The starting design is an 86-residue minibinder that lays two helices against a largely helical surface of the bacteriophage CI repressor N-terminal domain-containing protein from Helicobacter cinaedi. Nothing here is measured; all structures and effects on binding are computed.

Target sequence: MVKKYCEILGCNQKTLAEKMALNPQTFAKWNERGEIPQSSLITLELLVENHKLKQQIQTLKAFSSLLKEL

Starting binder sequence: SKEEIEKIIKELLKAAHYVIKVLEKNINLVEDAIKKDKKDDDDDLKTLKGLLKENRIYIADMKQEIKALKKALKKLKKKKKKKKKK

The two are predicted to dock like this:
Amino acid sequence: MVKKYCEILGCNQKTLAEKMALNPQTFAKWNERGEIPQSSLITLELLVENHKLKQQIQTLKAFSSLLKEL
Amino acid sequence: SKEEIEKIIKELLKAAHYVIKVLEKNINLVEDAIKKDKKDDDDDLKTLKGLLKENRIYIADMKQEIKALKKALKKLKKKKKKKKKK
Repeated sequence: MVKKYCEILGCNQKTLAEKMALNPQTFAKWNERGEIPQSSLITLELLVENHKLKQQIQTLKAFSSLLKEL
Repeated sequence: SKEEIEKIIKELLKAAHYVIKVLEKNINLVEDAIKKDKKDDDDDLKTLKGLLKENRIYIADMKQEIKALKKALKKLKKKKKKKKKK
């Protein structure tokens, strides 16, 4: 259930639980129930968007740094 | 090659402005989530506040990069003018 978010974020479930300030056992409860609470789902989606932006920013900064030497 | 470098700088400036626009949208979404979750659920609130702080730092970073890119563009234009003097 949270495996796809871990793949997108490039982390394991322990690290994801830390980012969300959750107990790792919470993910087992979500899998058992077959659903993620709405507030946690919103937080997960915001974490994914933040990660994508971070990657874009890092790429942009790398190109900017290269151009400073011209 | 200088024409290619100018084109790349202009494209990076467009990308940086777009990233700022998306970051501002995300800040609004995070602020809305904080308002709806303002009761009792301290763990979600801590994560959301962390995202807010991080997105604001990213905006400051992008503004700094825009300034550096504009400076680089001006340098390329000055080199063209210097070559035409004679």

The binder's first helix runs along a hydrophobic stripe formed by target Leu46, Leu53, Ile57, Phe63 and Leu70. Its second helix shares part of that stripe and adds polar links to target Ser39, Asn50, Lys61 and Ser64, and to the backbone of target Lys19 and Met20. Residues belong to the binder unless marked as the target's.

## Mutant 1

Leu69Ile leaves predicted binding about the same. In the second helix, leucine grazes target Ser64 and Leu67, while isoleucine grazes only the serine, so there seems little to lose. The starting design remains the baseline.

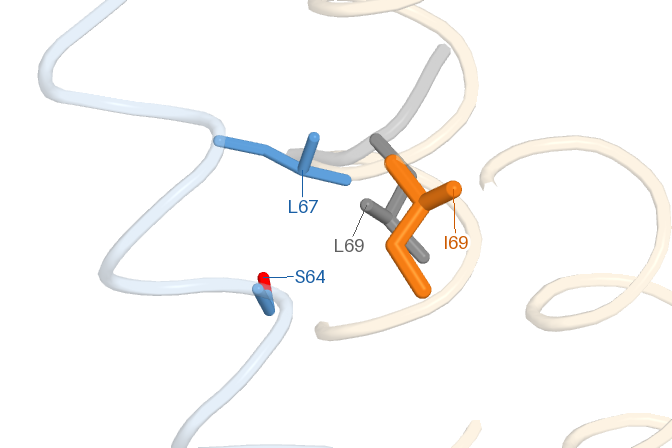
Leu69Ile near target Ser64 and Leu67, with the old side chain gray, the new one orange and target residues blue. Here and below, any dashes link polar atoms that lie close in one sampled model; the text follows the consensus of the predictions, so the two can differ.

## Mutant 2

Val22Lys+Leu23Arg is predicted to weaken binding and is dropped. Both original first-helix residues rest against target Leu53, whereas the mutant cannot be placed reliably. Two positive charges probably suit this nonpolar patch poorly.

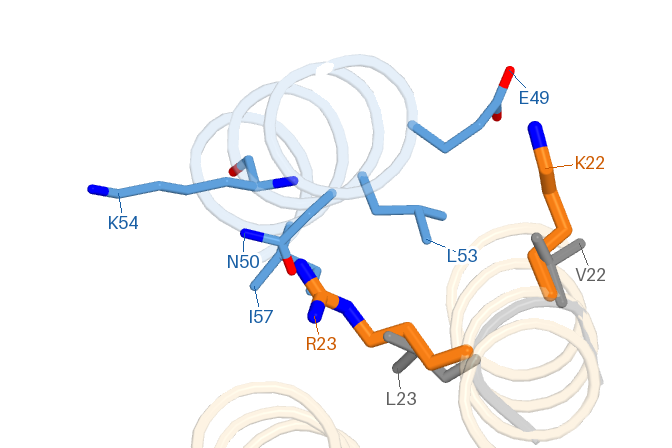
Val22Lys+Leu23Arg, overlaid on the baseline pose, with target Glu49, Asn50, Leu53, Lys54 and Ile57.

## Mutant 3

Ala15Lys+Asp32Asn is computed to be neutral and is not kept. In the first helix, Ala15 only brushes target Leu60, while the longer lysine lies against target Gln56 and Leu60, with no evident benefit. Position 32 has no lasting contact in either form.

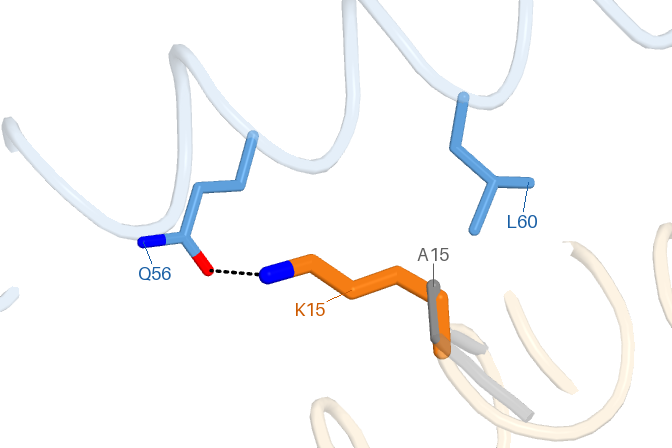
Ala15Lys beside target Gln56 and Leu60.

## Mutant 4

With Ile8Val+Leu29Val, predicted binding hardly moves, and the baseline stands. Position 8 still skims target Leu67 and position 29 still meets target Leu46, so smaller hydrophobic residues appear adequate at both first-helix sites.

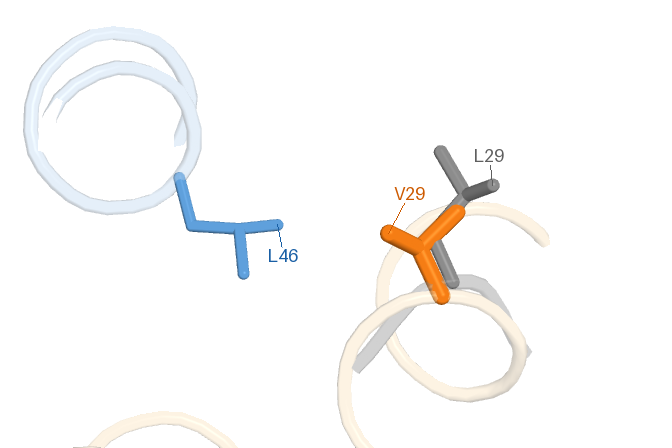
Leu29Val beside target Leu46.

## Mutant 5

Asp43Glu+Tyr58Trp is predicted to bind about as well as the baseline and is set aside. Either acid at loop position 43 sits against target Ala21. In the second helix, tryptophan keeps tyrosine's contacts with target Lys54 and Ile57 and adds target Asn50, but the larger ring brings no apparent advantage.

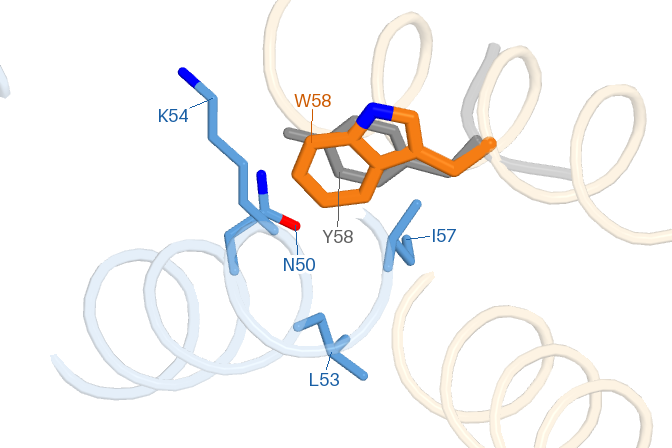
Tyr58Trp among target Asn50, Leu53, Lys54 and Ile57.

## Mutant 6

Ile8Gly+Ile9Tyr is predicted to strengthen binding and becomes the baseline. Early in the first helix, Tyr9 settles against target Leu67, which Ile9 only grazes, while position 8 stays marginal. Leu12 also gains contact with target Leu60 and Ser64, and Thr47 with target Lys19. Closer seating of the helix may explain the gain, but neither swap can be credited alone.

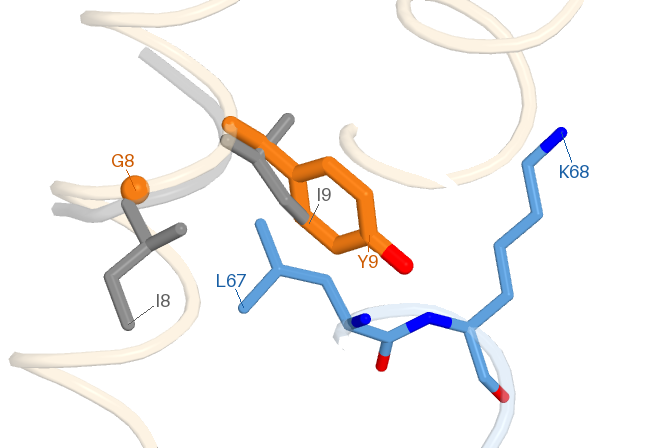
Ile8Gly+Ile9Tyr near target Leu67 and Lys68.

## Mutant 7

Leu23Met+Asp61Pro is computed to be unfavorable and is discarded. Methionine preserves leucine's contact with target Leu53, but proline removes the salt bridge from Asp61 to target Lys61. Proline also lacks the backbone amide hydrogen that the second helix would use, making it the likelier cause, though the swaps are not separated.

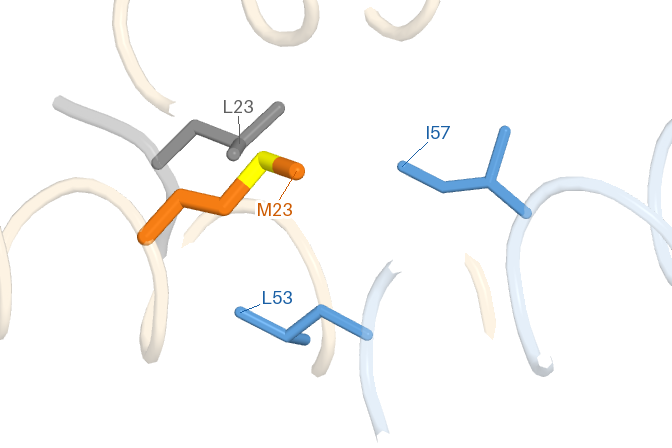
Leu23Met beside target Leu53 and Ile57.

## Mutant 8

Val30Ile makes little difference to predicted binding, and the baseline is unchanged. Both branched side chains reach from the first helix to target Leu46, and the extra carbon finds no new partner.

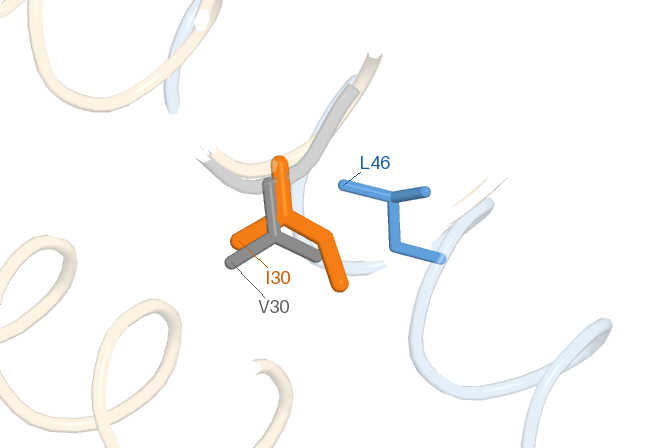
Val30Ile beside target Leu46.

## Mutant 9

Leu12Ala+Leu51Lys is predicted to bind worse and is not adopted. Leu12 spans target Leu60, Phe63 and Ser64, whereas alanine reaches only the phenylalanine. In the second helix, Leu51 nestles among target Leu46, Leu47 and Asn50, which lysine scarcely contacts. Thr47 also loses its hydrogen bond to the target Lys19 backbone. Lost hydrophobic packing at either site could be responsible.

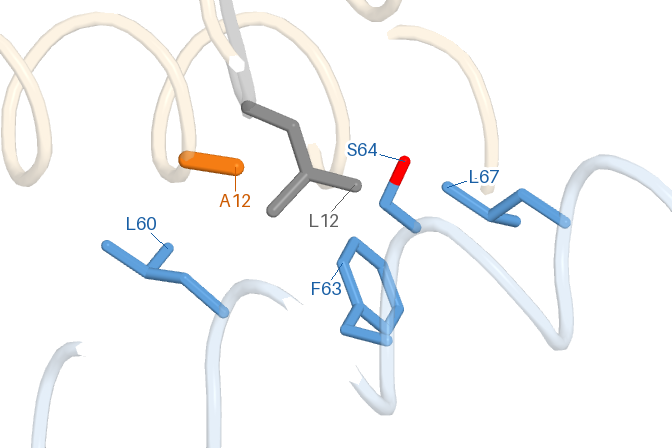
Leu12Ala with target Leu60, Phe63, Ser64 and Leu67.

## Mutant 10

Leu12Phe+Leu51Tyr is predicted to weaken binding greatly, so the baseline holds. Both rings keep the leucines' partners, yet Thr47 loses contact with target Lys19, including the backbone hydrogen bond, and with target Leu47. The added bulk plausibly shifts the binder, and gains such as a salt bridge from Glu65 to target Lys68 do not compensate.

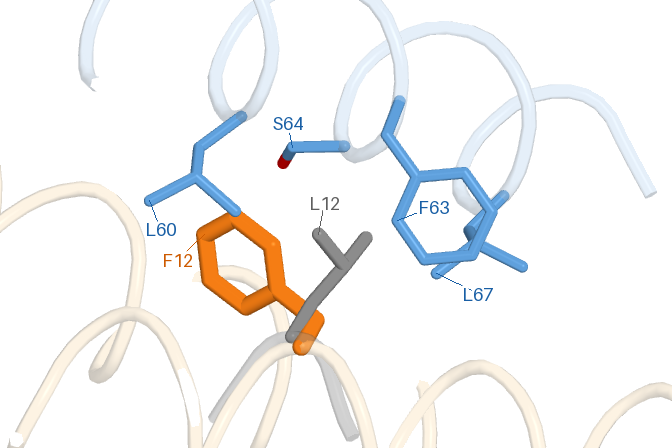
Leu12Phe with target Leu60, Phe63, Ser64 and Leu67.

## Mutant 11

Asp44Asn is computed to be favorable and is carried forward. At the start of the second helix, the baseline's aspartate only skims target Met20, Ser39, Ser40 and Thr43. Asparagine hydrogen-bonds to target Ser39, restoring a link seen in the starting design, and both it and Leu48 pack against target Thr43. A neutral amide, able to donate as well as accept hydrogen bonds, is probably easier to bury here than a charge.

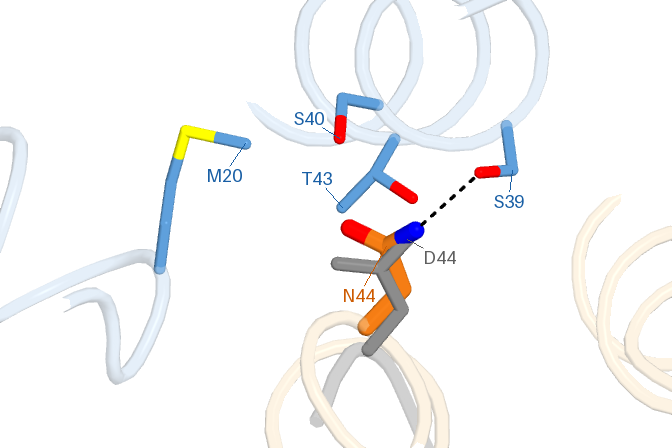
Asp44Asn among target Met20, Ser39, Ser40 and Thr43.

## Mutant 12

Leu12Phe+Leu48Arg is predicted to bind worse than the new baseline and is dropped. Phenylalanine again keeps the partners of Leu12. Arginine trades leucine's packing against target Thr43 for hydrogen bonds to that residue and the target Ser39 backbone. Meanwhile Asn44 loses its packing with target Thr43, and Leu29 with target Leu46, suggesting that one or both larger residues disturb the fit.

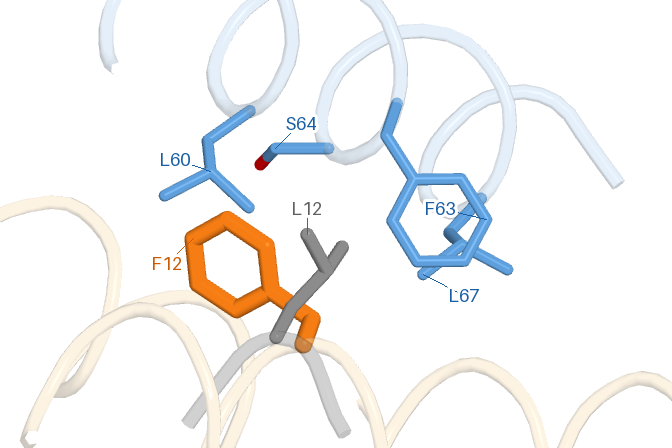
Leu12Phe in this mutant, beside target Leu60, Phe63, Ser64 and Leu67.

## Mutant 13

Tyr9Glu is computed to be roughly neutral, and tyrosine stays. Glutamate gives up most of the contact with target Leu67, which suggests that the ring's packing does not by itself explain the gain from Ile8Gly+Ile9Tyr.

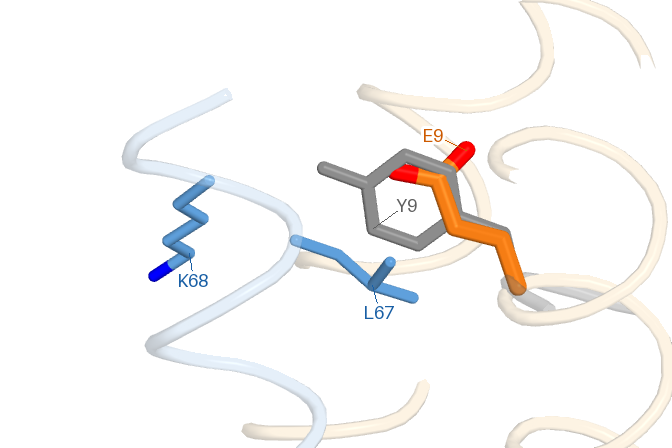
Tyr9Glu near target Leu67 and Lys68.

## Mutant 14

Ala33Gly is predicted to weaken binding and is not retained. Late in the first helix, alanine lightly touches target Ile42 and Leu46, while glycine makes no stable contact. So small a loss hardly explains the result; glycine's low helix propensity may contribute.

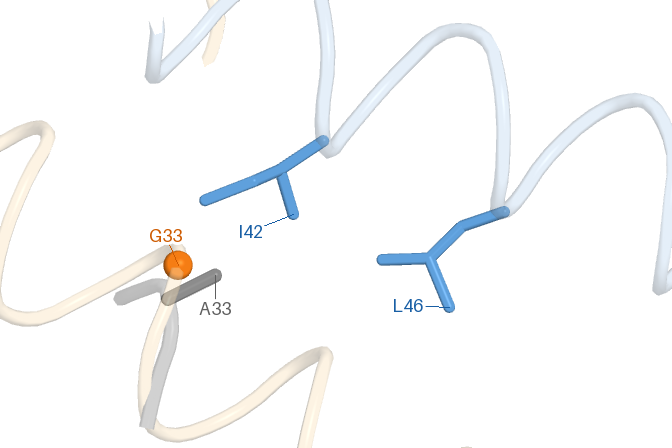
Ala33Gly near target Ile42 and Leu46.

## Mutant 15

Leu23Thr+Val30Ile is predicted to bind better and becomes the baseline. Threonine largely gives up leucine's contact with target Leu53, while position 30 stays against target Leu46. On the second helix, Glu54 gains a salt bridge to target Lys54 and Tyr58 a hydrogen bond to target Asn50, although Asn44 loses its packing with target Thr43. Since Val30Ile alone is neutral on an earlier baseline, the smaller residue at 23, alone or with Ile30, may let the helices settle differently.

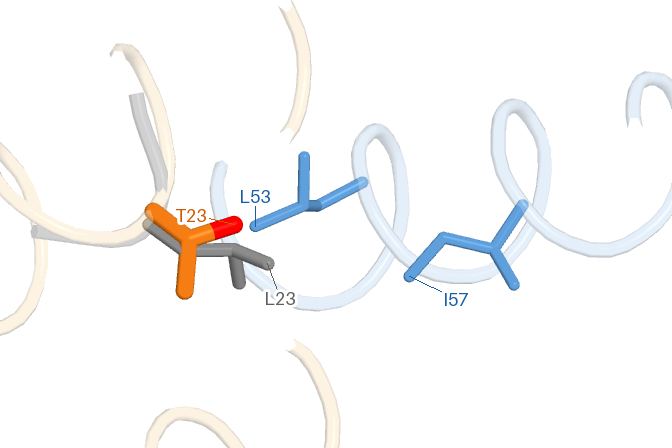
Leu23Thr beside target Leu53 and Ile57.

## Mutant 16

Glu54Thr is computed to be unfavorable, so glutamate stays. From the second helix it hydrogen-bonds to target Asn50 and pairs with target Lys54, whereas threonine merely brushes the asparagine. The shorter, neutral side chain presumably lacks the necessary reach and charge. Asn44 also loses its bond to target Ser39.

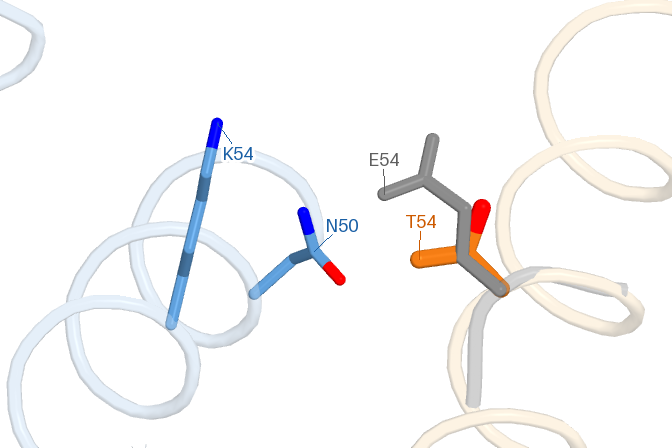
Glu54Thr beside target Asn50 and Lys54.

## The final design

The best design is mutant 15, which carries Ile8Gly+Ile9Tyr+Leu23Thr+Val30Ile+Asp44Asn. It has a confidently modelled interface and is predicted to bind far better than the starting design.

Final binder sequence: SKEEIEKGYKELLKAAHYVIKVTEKNINLIEDAIKKDKKDDDDNLKTLKGLLKENRIYIADMKQEIKALKKALKKLKKKKKKKKKK

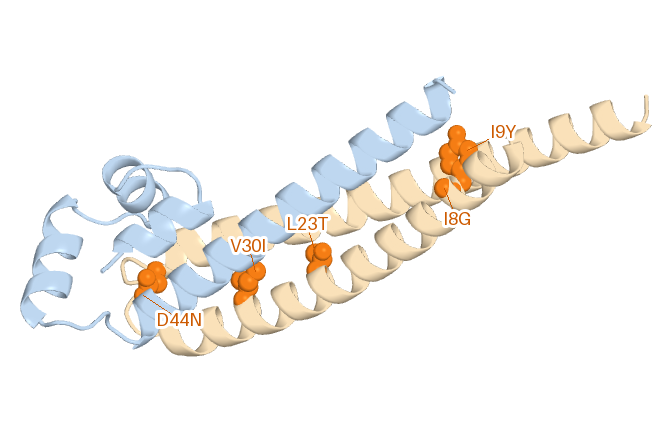
The final complex, with the target pale blue, the binder pale orange and side chains that differ from the start as orange spheres.

The predictions favor a binder that covers the target's hydrophobic stripe with moderately sized nonpolar side chains. Leucine is preferred at 12 and 51, on the evidence of paired swaps, with Ile5, Val19, Val22, Ile30, Leu48, Met62 and an aromatic residue at 58 extending the cover. Position 23 accommodates a small threonine, and position 9 need not be aromatic.

Among polar contacts, the predictions favor a neutral amide at 44 facing target Ser39, and glutamate at 54 reaching target Asn50 and Lys54. The modelled interface also retains Thr47 against the target backbone and Asp61 opposite target Lys61. Changes to avoid are glycine at 33, threonine at 54 and, less certainly because they come in pairs, positive charges at 22, 23, 48 or 51, aromatic rings at 12 or 51, alanine at 12 and proline at 61.